Substitutions in a minibinder against maleamate amidohydrolase

The target is a bacterial maleamate amidohydrolase, with the sequence MTKQALIVIDIQNDYFAGGKYPLYQPETTTAKTLEAMAIANTKNIPIIHIQHLVSPELGEGLFFYDESEGAEIQKDIMAAAPTSPVVVKRHADCFEKTNLEELLQGMGVEEILLTGMMTHNCVTHTALSPAAEKYTPKVIEECCCTVDPVAHALALDSMQVRGIAMVSIENAFS

The starting binder is RNFFFHFHDFMAYVLGYEIGYGSDEYEQLKFLVENFAEGVQENGSEESKEELKEFIRENYPPERAERIIKYVDQFAELLQ

A model of the two together, with the target as the first chain:
Amino acid sequence: MTKQALIVIDIQNDYFAGGKYPLYQPETTTAKTLEAMAIANTKNIPIIHIQHLVSPELGEGLFFYDESEGAEIQKDIMAAAPTSPVVVKRHADCFEKTNLEELLQGMGVEEILLTGMMTHNCVTHTALSPAAEKYTPKVIEECCCTVDPVAHALALDSMQVRGIAMVSIENAFS
Amino acid sequence: RNFFFHFHDFMAYVLGYEIGYGSDEYEQLKFLVENFAEGVQENGSEESKEELKEFIRENYPPERAERIIKYVDQFAELLQ
Repeated sequence: MTKQALIVIDIQNDYFAGGKYPLYQPETTTAKTLEAMAIANTKNIPIIHIQHLVSPELGEGLFFYDESEGAEIQKDIMAAAPTSPVVVKRHADCFEKTNLEELLQGMGVEEILLTGMMTHNCVTHTALSPAAEKYTPKVIEECCCTVDPVAHALALDSMQVRGIAMVSIENAFS
Repeated sequence: RNFFFHFHDFMAYVLGYEIGYGSDEYEQLKFLVENFAEGVQENGSEESKEELKEFIRENYPPERAERIIKYVDQFAELLQ
């Protein structure tokens, strides 16, 4: 039995209507991610939230600013795993300068399931991270989104060409 | 850091992973994607689209190139 962890990347309020950077149908992705989280909870598969934060010192026109409502993890996602760890990051790669590696090692995780936003940015950077290689990363494609459906499809295709497995919710959990 | 790309910059970035981020080919790809996106928004320049497609045919295996070219056409539709 492979020890898995479900990684929920950057499902934060600025990506939704009224936020600073609304995505294409982020509510649909959220609903699918909640389905995956429910399965993980039933199977006692650990869930890790990733929260991206941006310093206001980096300038105007960005999003996920420190201490903003826009940077908060979406309420339903948080409520579905309220005691799960939250890994704060400031780079696209979830491993870069974070405690994600330490958490995965401490949990004995062998395989990571990637979900969240944006498909082409943080999800891609994390999946292709050298630090991720030992965890055989898989992307749950239904649980990701980005700025539009073409960018999403291209990002999935590009990760596949680089050897990253794309899975459905039904096929993701061991 | 590389968190905030325009969509056309993202397309060049994702495709660039396949041919070598930071290479001369990546910089040319980025330039061609930017010109294509600007041309489509400004009344759809067929010239810039064909230049991008030719680059893709030259730098990717034939089957992969055909798939990427299909995304180029779909992207043009979204920008309009």

All structures and binding outcomes described here are predictions, with no measured affinities behind them.

The first trial, p.Phe3Arg/p.His6Gln, raises computed binding. In the binder's N-terminal loop, Phe3 only grazes target Phe63 and His6 has no stable partner. Arg3 finds none either, but the Gln6 amide hydrogen-bonds to target Tyr21. The pose shifts, with binder Phe10 gaining target Leu154 and binder Phe7 losing target Val147. The new bond may help, although the substitutions are not tested separately. Both are carried forward.

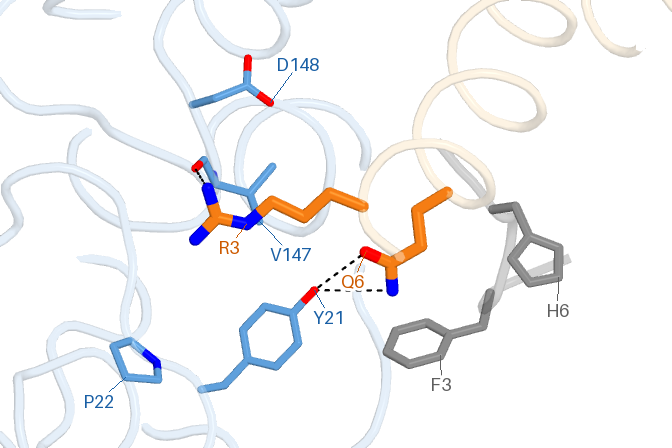
The p.Phe3Arg/p.His6Gln substitutions near target Tyr21, Pro22, Val147 and Asp148, with old side chains in gray, new ones in orange and target residues in blue. These views use one predicted model apiece and draw its polar contacts as dashes; the discussion ignores those that don't recur across predictions.

With p.Asn2Tyr/p.Tyr13Phe, predicted binding is far weaker than for the best design so far. Binder Asn2 has no regular target contact, and Tyr13, in helix 1, only brushes target Arg162. The variant cannot be placed reliably on the target, so the effect of removing the Tyr13 hydroxyl cannot be read from its contacts. The pair is discarded.

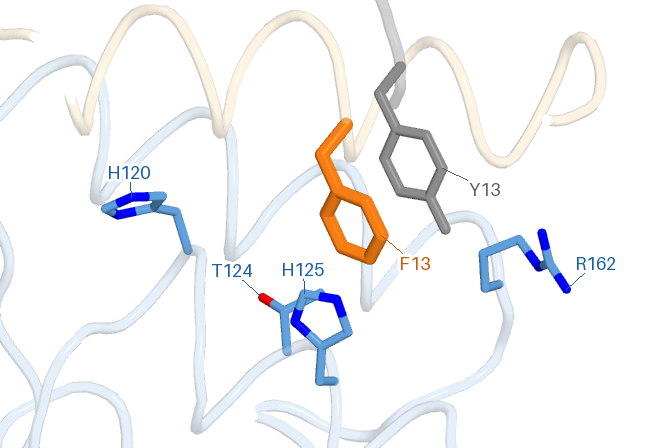
The p.Tyr13Phe substitution with target His120, Thr124, His125 and Arg162.

The next trial, p.Tyr13Phe/p.Val40Ile, also sends computed binding sharply down. Binder Val40 lies in helix 2 without a lasting target contact, and the binding mode again becomes uncertain. The shared substitution suggests that this version of the binder tolerates Phe13 poorly, though it is not tested alone. Neither change is kept.

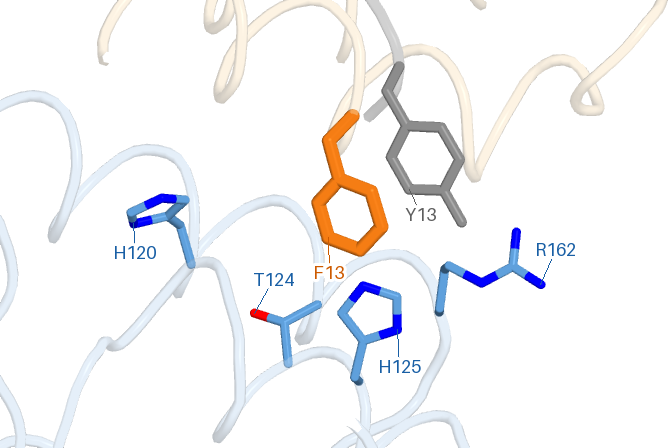
Binder position 13 in p.Tyr13Phe, beside target His120, Thr124, His125 and Arg162.

The p.Gln28Glu/p.Glu63Asp variant is expected to be a weaker binder and is set aside. These binder positions, in helices 2 and 4, make no consistent target contact before or after. Elsewhere, binder Phe75 loses its packing against target Val150, but the contacts do not reveal how an added charge and a shortened side chain would cause this.

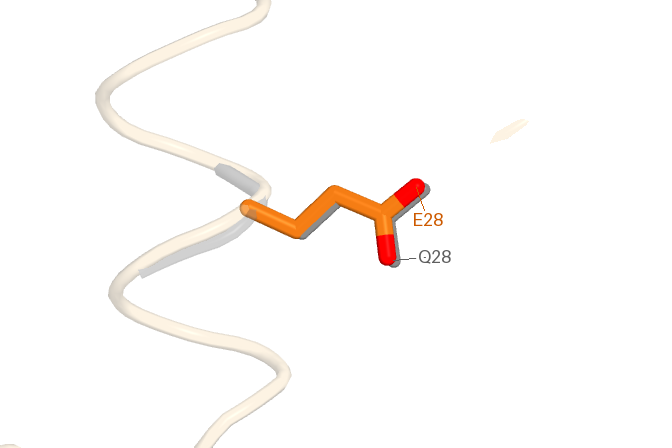
The p.Gln28Glu substitution, with no target residue close enough to be drawn.

For p.Arg1Asp/p.Tyr13Phe, predicted binding is much weaker, and the pair is rejected. Reversing the charge at the binder's first residue removes no stable contact, and once more no dependable pose emerges. The recurrence with different partners adds to the suspicion that Phe13 is unfavorable in this background.

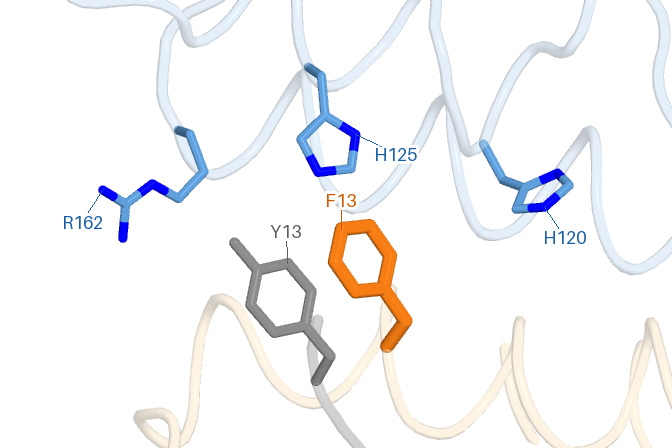
The p.Tyr13Phe substitution near target His120, His125 and Arg162.

Computed binding goes up with p.Asn2Tyr/p.Val33Ile. Neither the binder's loop position 2 nor its helix 2 position 33 holds a target contact, before or after. However, the neighboring Arg3 now lies against target Tyr21, so the larger side chains may act indirectly by settling the loop or the fold. This becomes the best design so far.

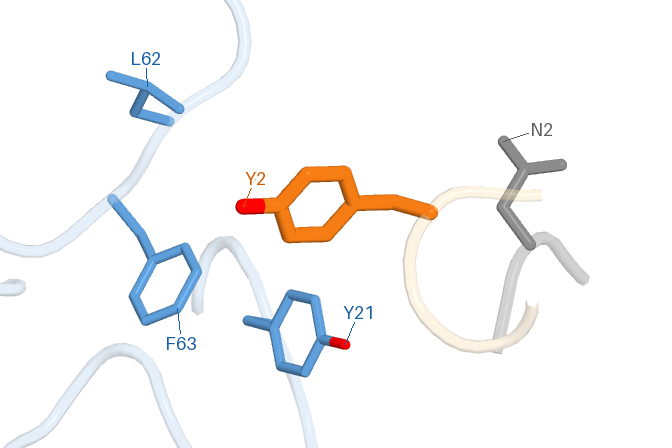
The p.Asn2Tyr substitution with target Tyr21, Leu62 and Phe63.

The p.Met11Leu/p.Phe75Tyr trial gives weaker predicted binding. In binder helix 1, Leu11 packs against target Leu154, which Met11 hardly reaches. In helix 4, Phe75 covers target Val150, Ala151 and Leu154, whereas Tyr75 keeps only Val150 of these and instead touches and hydrogen-bonds to Asp148. Binder Arg3 also leaves target Tyr21. A polar bond may be poor compensation for lost hydrophobic packing, and the pair is dropped.

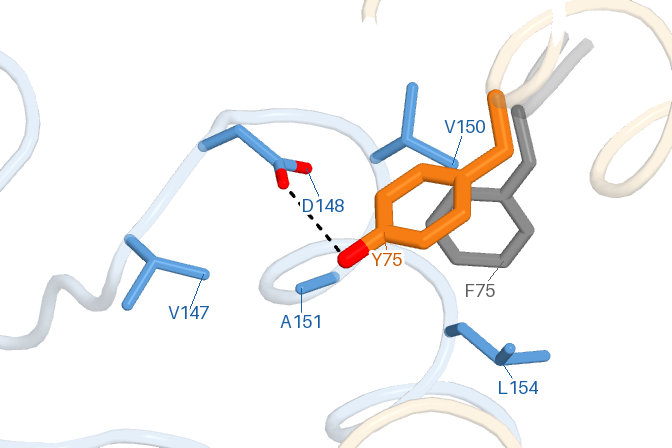
The p.Phe75Tyr substitution among target Val147, Asp148, Val150, Ala151 and Leu154.

Introducing p.Arg3Glu/p.Asp73Glu lowers computed binding greatly. Binder Arg3 had rested on target Tyr21, while Asp73 in helix 4 had no persistent partner. A carboxylate suits an aromatic face less well than a guanidinium group does, which could matter here, but the variant has no trustworthy pose in which to check this. It is not retained.

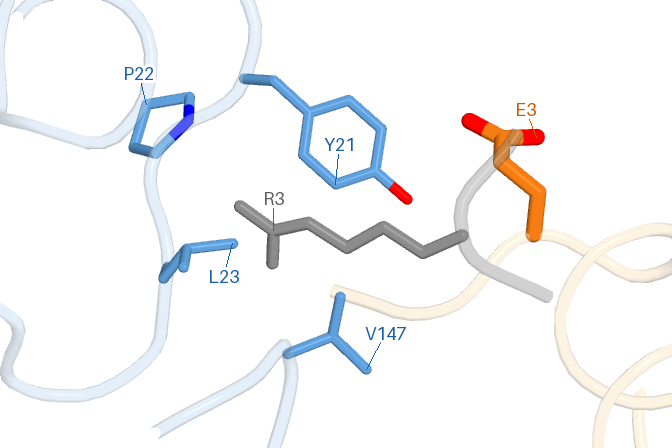
The p.Arg3Glu variant laid onto the earlier pose, near target Tyr21, Pro22, Leu23 and Val147.

A weaker binder is expected from p.Tyr2Phe/p.Gln6Tyr. Binder Phe2 gains packing on target Leu62, which Tyr2 lacks, but Tyr6 only skims target Tyr21, where Gln6 makes a hydrogen bond. That bond may be worth more than the added nonpolar contact. Tyr2 and Gln6 stay.

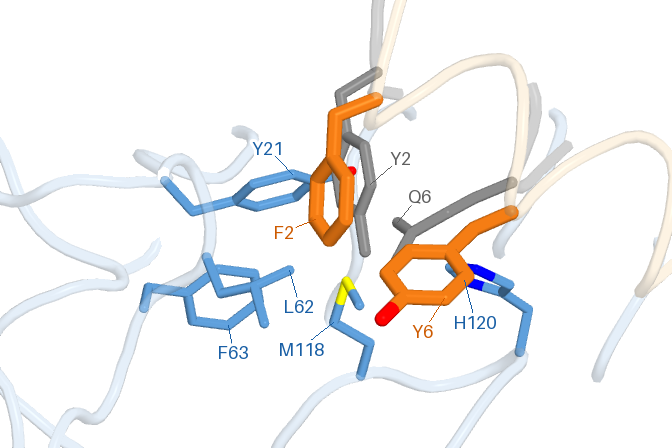
The p.Tyr2Phe/p.Gln6Tyr substitutions with target Tyr21, Leu62, Phe63, Met118 and His120.

Computed binding also goes down with p.Gln6Met/p.Leu78Arg. Binder Met6 trades the hydrogen bond for packing on target Tyr21, Met118 and Asn121. In helix 4, Arg78 forms a salt bridge with target Asp148 in place of Leu78's packing on Asp148 and Val150. As the pose shifts, binder Tyr2 reaches target Leu62 and Phe63, and binder Asp9 hydrogen-bonds to target His125. Meanwhile binder Val14 loses target Ser158, and binder Tyr71 loses packing on target Ala153 and Asp157. The gains apparently fail to offset this loosening, and the pair is abandoned.

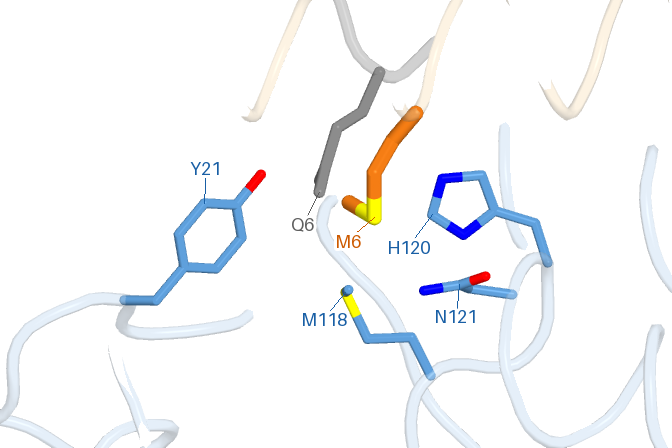
The p.Gln6Met substitution beside target Tyr21, Met118, His120 and Asn121.

Predicted binding is weaker for p.Tyr2Ile/p.Phe75Ile, so neither is adopted. Binder Ile2, like Tyr2, has no stable target contact. Ile75 retains target Val150 but gives up Ala151 and Leu154, plausibly because a short, branched side chain cannot span the patch that a phenyl ring covers.

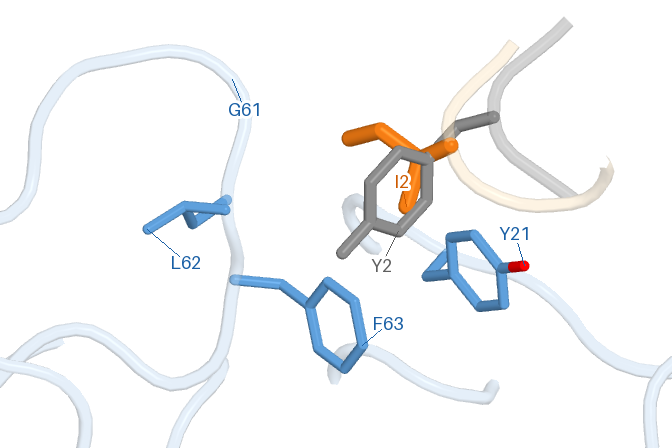
The p.Tyr2Ile substitution near target Tyr21, Gly61, Leu62 and Phe63.

The p.Arg3Leu/p.Phe10Met pair reduces computed binding. Binder Leu3 does not keep the Arg3 contact with target Tyr21. In helix 1, Phe10 packs against target His120, Leu154 and Ala155, while the more flexible Met10 touches His120 and Ala151. Binder Gln6 gains packing on target Tyr21 and binder Tyr13 a hydrogen bond to target His125, yet these seem not to cover the losses. Arg3 and Phe10 remain.

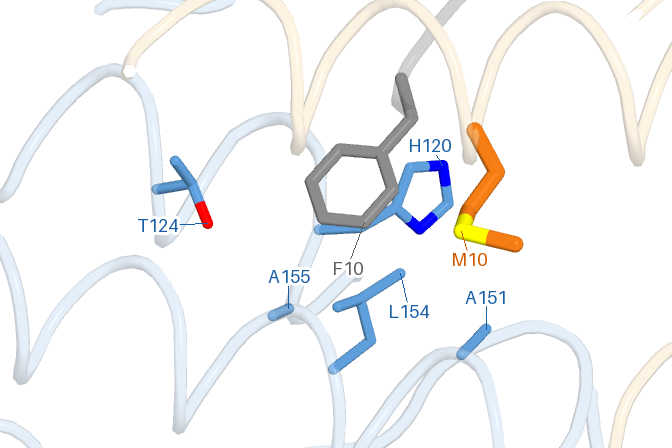
The p.Phe10Met substitution with target His120, Thr124, Ala151, Leu154 and Ala155.

With p.Tyr2Gln/p.Arg64His, the design is expected to be a far weaker binder. Binder Tyr2 has no lasting contact to lose, but Arg64 in helix 4 forms a salt bridge with target Asp157 and packs on Val161. Histidine is shorter and mostly uncharged, so loss of that pairing is a likely cause, although the new pose is too uncertain to confirm it. The variant is discarded.

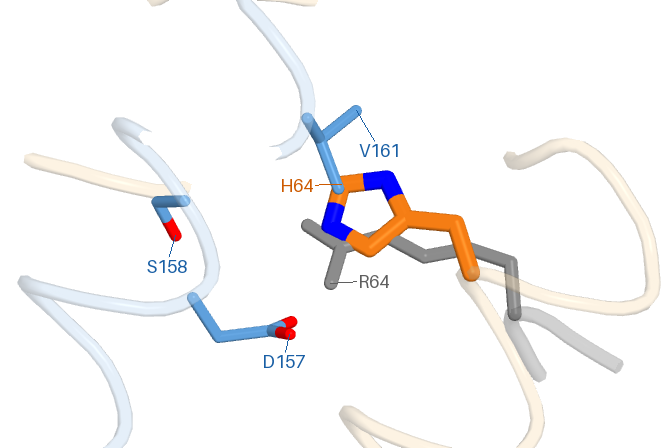
The p.Arg64His substitution beside target Asp157, Ser158 and Val161.

Computed binding falls steeply in the p.Phe10Gln/p.Tyr71Trp trial. Polar Gln10 leaves the target patch occupied by Phe10 and touches only Asn121. Binder Trp71 keeps Tyr71's packing on target Ala153, Leu154 and Asp157 and adds Val150, but loses the hydrogen bond to Asp157. The pose shifts, bringing binder Phe7 onto target His120 and Val147 and taking binder Phe75 off target Leu154. Either substitution could be responsible, and neither is kept.

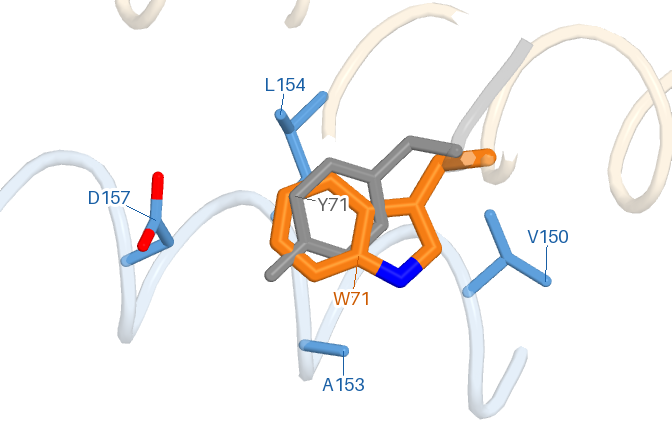
The p.Tyr71Trp substitution with target Val150, Ala153, Leu154 and Asp157.

The p.Tyr13Phe/p.Leu79Met trial gives far stronger predicted binding, and both substitutions are kept. Binder Tyr13 packs on target His125, and Phe13 extends this to Leu128, a nonpolar neighbor suited to a ring without a hydroxyl. Position 79 in binder helix 4 has no steady contact as either residue. Binder Met11 now packs on target Leu154, and binder Arg64 both touches and hydrogen-bonds to target Ser158. Since Phe13 earlier accompanied large losses, any benefit probably depends on Met79, on the intervening Tyr2 and Ile33, or on a combination.

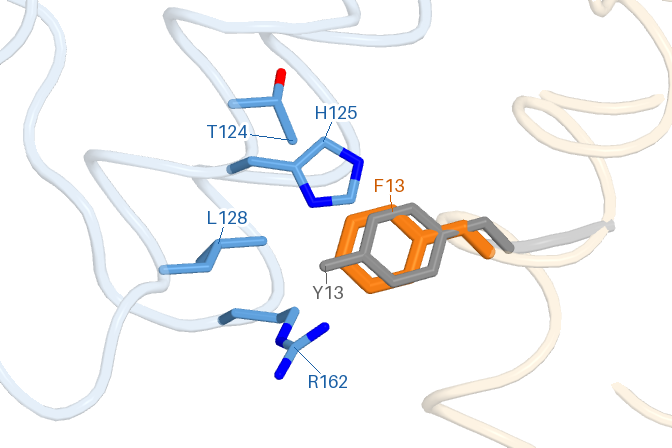
The p.Tyr13Phe substitution with target Thr124, His125, Leu128 and Arg162.

This design, p.Asn2Tyr/p.Phe3Arg/p.His6Gln/p.Tyr13Phe/p.Val33Ile/p.Leu79Met, is the best overall, with a confidently modelled interface and far stronger predicted binding than the start. Its sequence is RYRFFQFHDFMAFVLGYEIGYGSDEYEQLKFLIENFAEGVQENGSEESKEELKEFIRENYPPERAERIIKYVDQFAELMQ

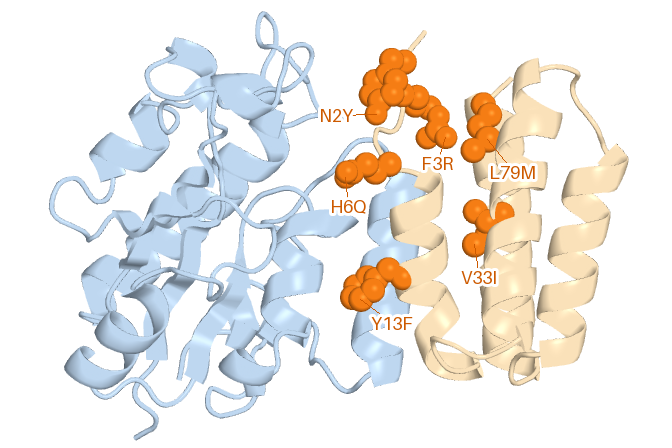
The final complex, with the target in pale blue, the binder in pale orange and side chains that differ from the start as orange spheres.

The predictions favor a binder whose helices 1 and 4 cover the hydrophobic surface around target Val150, Ala151 and Leu154. Phenylalanine is preferred at binder positions 10 and 75, supported by nonpolar Met11, Val14 and Leu78. Target Asp157 is best met by the positive charges of binder Arg64 and Arg67 and the hydrogen-bonding ring of Tyr71. Binder Phe13 suits target His125 and Leu128, but only in the final background. In the binder's loop, Arg3 and Gln6 fare better than the alternatives tried, although in the final model Phe5 contacts target Tyr21 and Phe4 covers target His120, Val147 and Ala151. With the caveat that every substitution was tested in a pair, the predictions argue against smaller or more polar residues at positions 10 and 75, an acid at position 3, loss of the charge at position 64, and trading hydrophobic packing for polar bonds to target Asp148.